The target was an ASCH domain-containing protein: MKYNMNLNNGPFKSIKNGTKVIELRLNDEKRKLLKVGDEIEFTNRDTNEKLLVDIINLYNYASFDELYKHFDKIEMGYTADEVADPKDMETYYSKEEQEKYGVLGIKIKVKSRR

The starting binder was an antibody Fv, with chains VH and VL: VH: QVQLQESGPGLVKPSETLSLTCTVSGFIIKFARLHWVRQAPGKGLEWLGVINYEGITNYNTPFTSRLTISVDTSKNQFSLKLSSVTAADTAVYYCARSYDDDGYHWGQGTLVTVSS VL: EIVLTQSPDFQSVTPKEKVTITCRASQSIDFDLHWYQQKPDQSPKLLIKHAIVLDSGIPSRFSGSGSGTDFTLTINSLEAEDAATYYCQQSAGTLDTFGQGTKLEIK

The two are predicted to dock like this:
């Protein structure tokens, strides 16, 4: 199964170059459809470039506070100069939304032939 | 918590440049796409363009020659300039933000009238 | 450009009725469609995101369905306060677009 998802330019480039391997989302109704072995086609919302990845694993947690304990900040898309703070995700996803749906770490691998 | 507020002159003369600023708070601008949308009286919503924190823009096709969107991340502001305005540019102008997979969160809008 | 065509343009409805509004995309946009409610002299308000996900704080009488090119907003039992104009919006391309709007009036 192939899904389409959008990314801003920064995260897109980090996935393309292989440094970011964990995408962070709410485990909402759309994300509950994802399965290991499925594909995601990411679209760079800023440039319209596309990138095809495999879903390697899916990690479900109660909150981003908990998710952040399990992954290195570089894997999640932070730079070495940045401080990884799960409160950064509260701007995207309120604590109420996190409690309602849970959160999802999507481990991905770029498909080199496409 | 999330706040977007438009500001700028409510009256602009024909042929001049319409200039608006949106001040944002309650979210990290680096993670957002920042939009301008307008609505002429009694008409539908018309998307004008978007900018990210790096200054990369995408403009709606009819506006590519007249529209400039810019961002100042140090001030939590982004702005709109629309040159050579006519009466057809009279509208309520909204700023909005989106994340990759979410819909828009909107400012309250500001009416700009183009009149001599 | 991805064109969104809403139907109907206008609907006069009785309270408690089920209301269905459709949005058709000129090309597949997967789940990248969002629904807004706009009351007179107000900003649009997000109702449904990603075609099917009810936004926080929105009453459960609202629901969204569909994917690809055909999408539906449903109001299960219309309330008087639901009189408004409804817009769909796509976020699949680099240029966002809105449907032309559907005005609901209470009879």
């Amino acid at each position: 199964m192939k899904y389409n998802m959008n990314l801003n330019n920064g995260p897109f480039k980090s996935i393309k170059n292989g440094t970011k391997v964990i995408e962070l989302r709410l485990n909402d109704e759309k994300r509950k459809l994802l399965k290991v072995g499925d594909e995601i086609e990411f679209t760079n919302r800023d440039t319209n470039e596309k990138l095809l990845v495999d879903i390697i694993n899916l990690y479900n947690y109660a909150s981003f506070d908990e998710l952040y304990k399990h992954f290195d900040k570089i894997e999640m898309g932070y730079t070495a100069d940045e401080v990884a703070d799960p409160k950064d995700m509260e701007t995207y996803y309120s604590k109420e939304e996190q409690e309602k749906y849970g959160v999802l770490g999507i481990k991905i691998k770029v498909k080199s032939r496409r | 918590q999330v706040q977007l507020q438009e500001s700028g002159p409510g009256l602009v003369k024909p042929s001049e440049t319409l200039s608006l600023t949106c001040t944002v708070s309650g979210f990290i601008i680096k993670f957002a796409r920042l939009h301008w949308v307008r609505q002429a009286p009694g008409k539908g919503l018309e998307w004008l363009g978007v900018i990210n924190y790096e200054g990369i823009t995408n403009y709606n096709t009819p506006f590519t020659s007249r529209l400039t969107i810019s961002v100042d991340t140090s001030k939590n502001q982004f702005s709109l300039k629309l040159s050579s305005v006519t009466a057809a540019d009279t509208a309520v102008y909204y700023c909005a933000r989106s994340y990759d997979d979410d819909g828009y969160h909107w400012g309250q809008g500001t009416l700009v009238t183009v009149s001599s | 450009e991805i064109v969104l065509t809403q139907s109907p343009d206008f609907q006069s409805v009785t309270p408690k009725e089920k209301v269905t509004i459709t949005c058709r995309a000129s090309q597949s946009i997967d789940f990248d469609l969002h629904w807004y409610q706009q009351k007179p002299d107000q900003s649009p308000k997000l109702l449904i995101k990603h075609a099917i996900v009810l936004d926080s704080g929105i009453p459960s009488r609202f629901s969204g369905s569909g994917s690809g090119t055909d999408f539906t907003l449903t109001i299960n039992s219309l309330e008087a306060e639901d009189a408004a104009t409804y817009y769909c919006q796509q976020s699949a391309g680099t240029l966002d677009t809105f449907g032309q709007g559907t005005k609901l009036e209470i009879k």

The site included the target's stretch from Asn4 to Pro11, a basic patch of Arg25, Lys30 and Arg31, a loop bearing Arg45 and Asp46, and a helical region around Thr91 and Tyr92. Binder residues are marked VH or VL and numbered sequentially along each chain, not by an antibody scheme. All structures and binding effects were computed rather than measured, and may be mistaken.

## Round 1: VL S91E

The replacement VL S91E, in CDR-L3, was predicted to be harmless, and the start remained the incumbent. The serine had made backbone hydrogen bonds to target Asn6 and Arg45, whereas glutamate only grazed them. Placing an acid near that arginine produced no salt bridge.

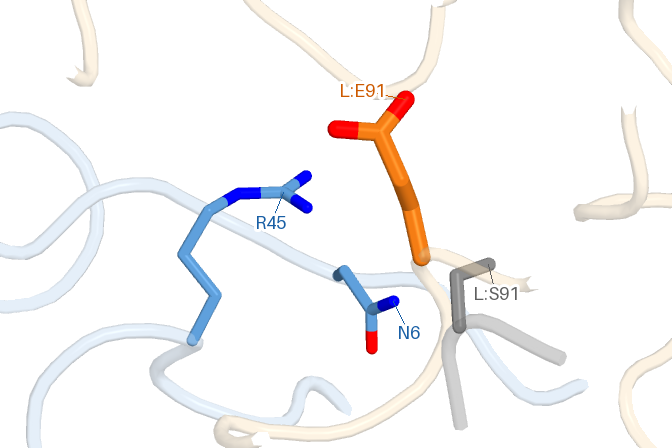
VL S91E beside target Asn6 and Arg45, with the old side chain gray, the new one orange and target residues blue. Throughout, dashed lines are the polar contacts of just the one model drawn; the text counts only contacts that most of the models share.

## Round 2: VH N52R

VH N52R ranked worse than the incumbent. This CDR-H2 asparagine had hydrogen-bonded to target Asp46 and rested against it. Arginine might seem a natural partner for an aspartate, but the variant could not be placed reliably, so poor room for the longer side chain is only a guess.

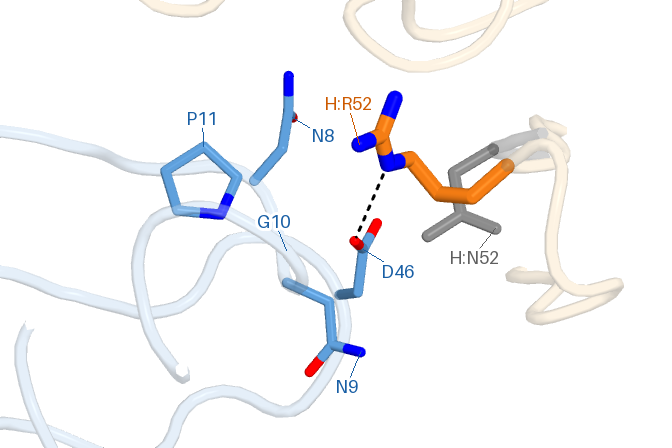
VH N52R with target Asn8, Asn9, Gly10, Pro11 and Asp46.

## Round 3: VH R97L

With VH R97L, in CDR-H3, the ranking hardly moved, and the incumbent stayed. The arginine had only brushed target Thr91, and leucine found no lasting partner. Elsewhere, VH Phe31 shifted from target Tyr92 to Gly10 and Pro11, while VL Asp30 lost some contact with target Asn4. These changes may have offset one another.

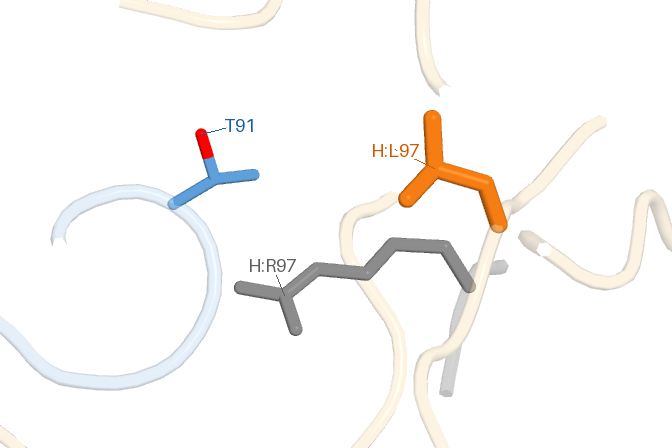
VH R97L near target Thr91.

## Round 4: VH E54F

VH E54F was predicted to be harmful and was dropped. The CDR-H2 glutamate had formed a hydrogen bond with target Asn9, which a phenyl ring cannot reproduce. That suggested a preference for polarity here, although the variant's pose was too uncertain to confirm it.

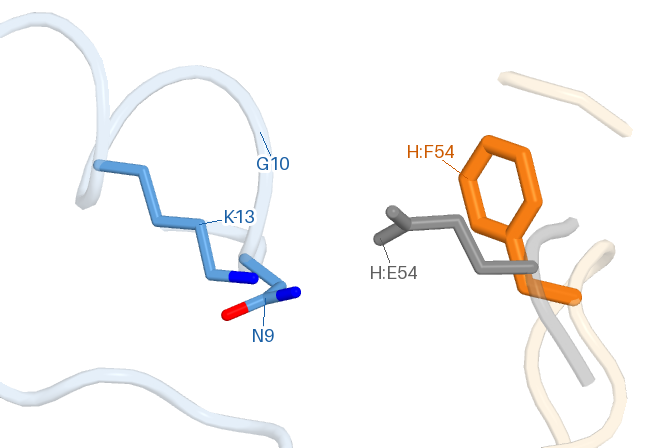
VH E54F with target Asn9, Gly10 and Lys13.

## Round 5: VH I28S

VH I28S, in CDR-H1, ranked level with the incumbent and was not kept. Isoleucine had leaned on target Asp88, while serine made no consistent contact. VH Phe31 also left target Tyr92. A hydrocarbon side chain against a charged residue probably had little to contribute.

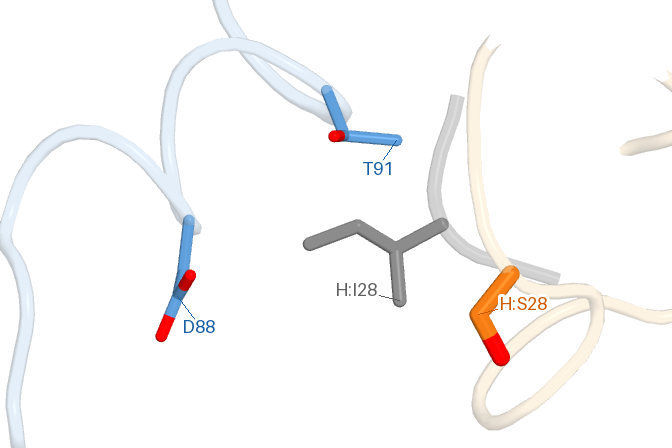
VH I28S near target Asp88 and Thr91.

## Round 6: VH D100H

VH D100H ranked better and became the incumbent. In CDR-H3, the aspartate had touched target Asn6 and Leu7 and hydrogen-bonded to the backbone of Asn8. Histidine kept that bond, lay against target Leu7, Asn8, Pro11 and Arg25, and used its own backbone to bond with Asn8 and Arg45.

Its neighbors adjusted too: VH Arg97 engaged target Thr91 and Tyr92, and VH Tyr99 moved from target Thr91 to Tyr93. A flat ring that can both pack and hydrogen-bond probably suited this partly polar surface better than a small acid.

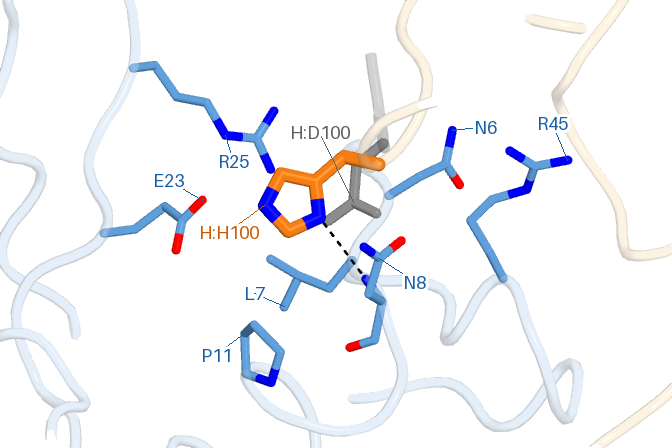
VH D100H among target Asn6, Leu7, Asn8, Pro11, Arg25 and Arg45.

## Round 7: VH A32D

VH A32D was predicted to be helpful and was carried forward with VH D100H. The CDR-H1 alanine had scarcely reached target Asn8 and Tyr92. Aspartate hydrogen-bonded to Tyr92, packed against it, and added a backbone bond to Asn8. Nearby, VH Ile29 settled onto target Asp88 and Tyr92, and VH Lys30 bonded to the backbone of target Gly77. Anchoring this loop apparently outweighed the losses, which included a salt bridge from VH Glu54 to target Lys13.

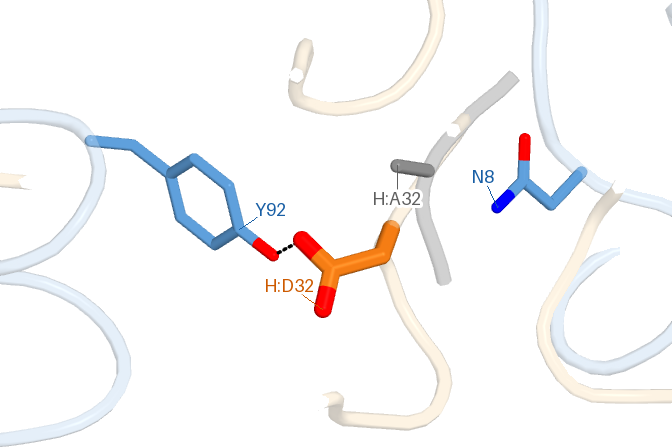
VH A32D with target Asn8 and Tyr92.

## Round 8: VH D101Y

The design carrying VH D101Y ranked far worse. The CDR-H3 aspartate had hydrogen-bonded to both the backbone and side chain of target Asn6 and formed a salt bridge with Arg25. Tyrosine gave these up and lay against target Arg45 and Tyr92 instead. The likely problem was that a bulky, neutral ring could not stand in for a compact charge at the basic patch.

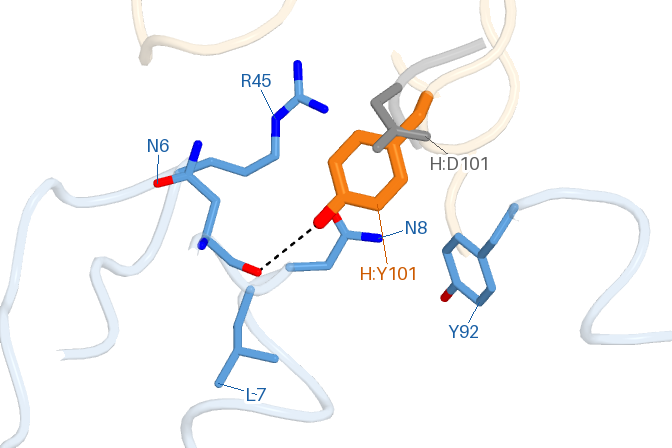
VH D101Y, with the old binder laid onto the new pose, near target Asn6, Leu7, Asn8, Arg45 and Tyr92.

## Round 9: VH Y99S

VH Y99S was predicted to be very harmful. This CDR-H3 tyrosine had packed against target Met89, Tyr92 and Tyr93 while hydrogen-bonding to the backbone of Leu24. Serine retained only the Tyr92 contact, and VH Arg97 and VH Asp101 lost interactions as well. The large ring seemed both to fill a hydrophobic patch and to brace the loop.

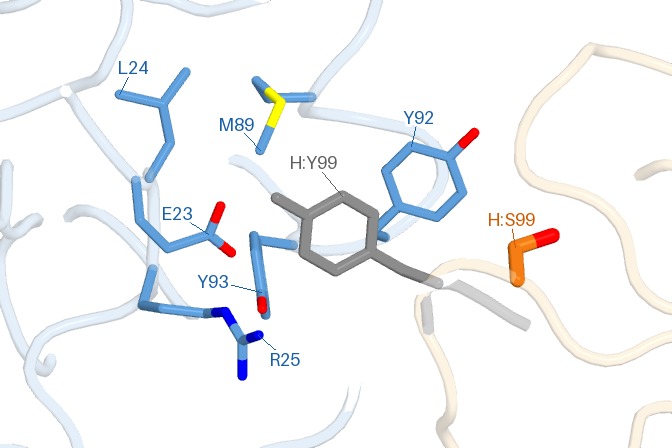
VH Y99S with target Leu24, Met89, Tyr92 and Tyr93.

## Round 10: VH Y99M

At the same position, VH Y99M ranked worse than the incumbent, though the drop was smaller than with serine. Methionine preserved the packing against target Met89, Tyr92 and Tyr93 but lacked the bond to Leu24. Together, these replacements suggested that hydrophobic bulk did part of the job, with tyrosine's ring shape or hydroxyl supplying the rest.

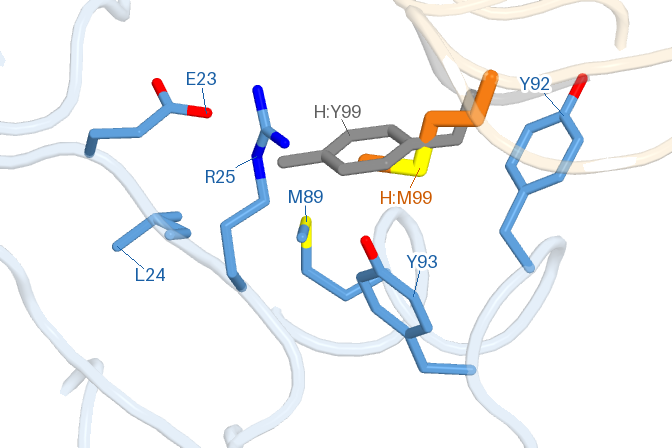
VH Y99M with target Leu24, Met89, Tyr92 and Tyr93.

## Round 11: VL D30Y

VL D30Y, in CDR-L1, left the ranking essentially unchanged and was set aside. In the incumbent, the aspartate only skimmed target Asn4, whereas tyrosine spread across Tyr3, Asn4 and Lys30. The contacts did not explain why this extra packing brought no predicted benefit.

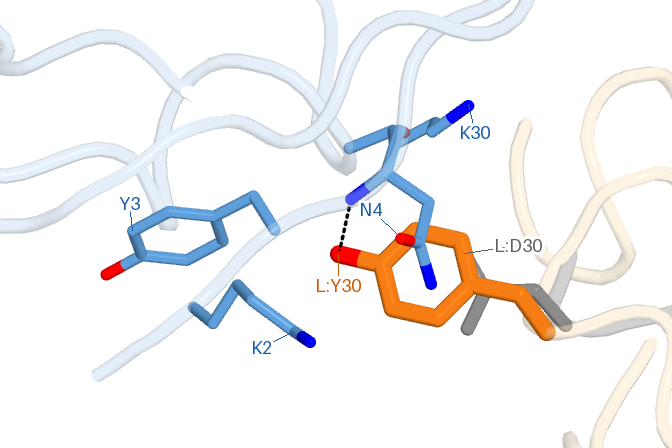
VL D30Y beside target Lys2, Tyr3, Asn4 and Lys30.

## Round 12: VH H105Y

The prediction for VH H105Y was that it would be harmful. Histidine, at the end of CDR-H3, had rested on target Tyr92, but the new tyrosine hardly met it, and VL Val53 lost contact with target Tyr101. The larger ring may have fitted poorly in the space available.

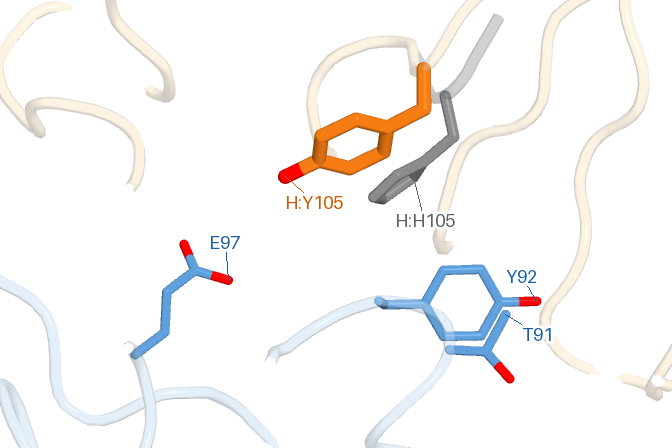
VH H105Y near target Thr91, Tyr92 and Glu97.

## Round 13: VL S91V

VL S91V ranked better and joined the incumbent. Serine and valine made the same backbone hydrogen bond to target Arg45, so the local contacts did not explain the gain. Farther away, VH Ile29 gained packing against target Thr91, and VH Lys30 against target Tyr78 and Glu82, while VH Asp32 lost its backbone bond to target Asn8. The compact, branched valine may have adjusted how the Fv sat, in a way that neither serine nor glutamate did.

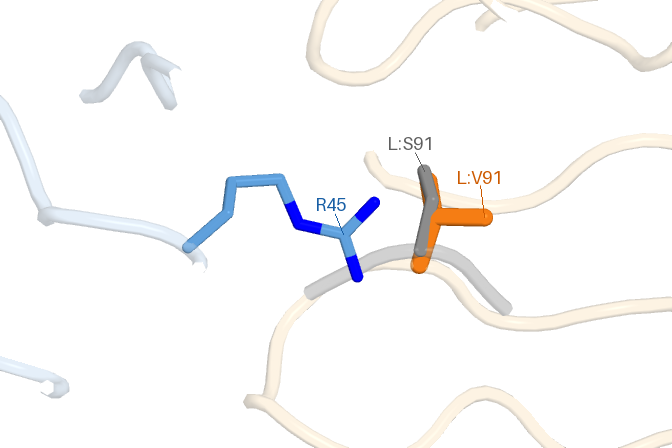
VL S91V beside target Arg45.

## Round 14: VH D32N

With VH D32N, the design ranked far worse. Aspartate had held target Tyr92 through packing and through backbone and side-chain hydrogen bonds. Asparagine made only glancing contact with Asn8 and Tyr92, and VH Ile29 came away from target Asp88, Thr91 and Tyr92.

The two side chains are nearly the same size, but a carboxylate is a stronger hydrogen-bond acceptor than an amide. Since alanine had also failed to engage target Tyr92, the acid itself probably held CDR-H1 in place.

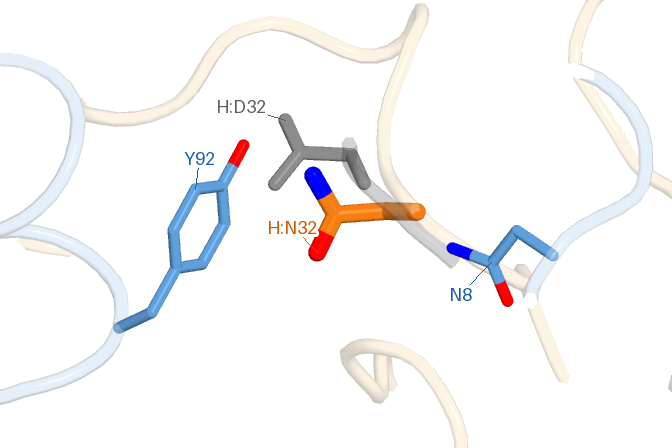
VH D32N with target Asn8 and Tyr92.

## Round 15: VL A92G

VL A92G, in CDR-L3, was predicted to be harmless but did not displace the incumbent. Alanine and glycine alike lay at the fringe of target Asn6 and Arg45, so the methyl group appeared to matter little.

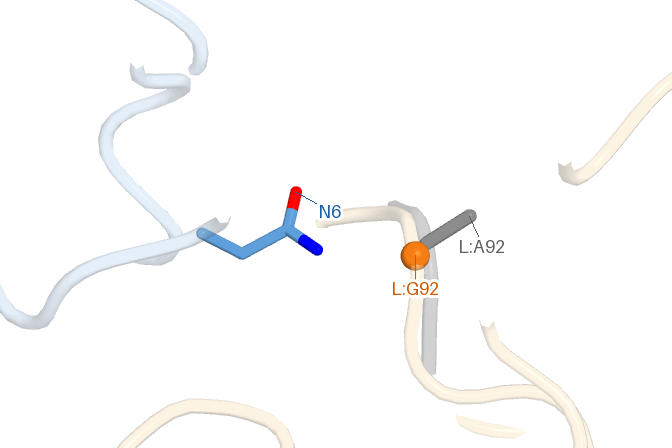
VL A92G near target Asn6.

## The resulting design

The best design carried VH A32D + VH D100H + VL S91V. It ranked far better than the start, and its interface was predicted with confidence.

Its sequence was: VH: QVQLQESGPGLVKPSETLSLTCTVSGFIIKFDRLHWVRQAPGKGLEWLGVINYEGITNYNTPFTSRLTISVDTSKNQFSLKLSSVTAADTAVYYCARSYHDDGYHWGQGTLVTVSS VL: EIVLTQSPDFQSVTPKEKVTITCRASQSIDFDLHWYQQKPDQSPKLLIKHAIVLDSGIPSRFSGSGSGTDFTLTINSLEAEDAATYYCQQVAGTLDTFGQGTKLEIK

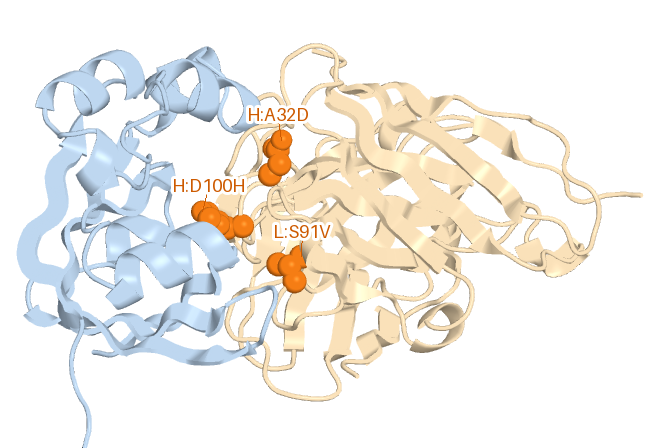
The whole final complex, with the target pale blue, the binder pale orange and the side chains of VH A32D + VH D100H + VL S91V as orange spheres.

## What the predictions favored

CDR-H1 and CDR-H3 carried much of the modelled interface. Around target Tyr92, the predictions favored an acid at VH 32, tyrosine at VH 99 and histidine over tyrosine at VH 105. Near target Asn6 to Pro11 and Arg25, they favored a polar ring at VH 100 and a compact acid at VH 101. CDR-H2 did best with its hydrogen-bonding partners for target Asp46 and Asn9, VH Asn52 and VH Glu54. Valine was preferred at VL 91, perhaps indirectly.

VH 28, VH 97, VL 30 and VL 92 tolerated the replacements tried without improving. The changes to avoid, by these predictions, were putting bulky residues in place of the polar ones at VH 52, 54 and 101, removing the tyrosine ring at VH 99, and neutralizing VH Asp32, even with an amide of similar shape.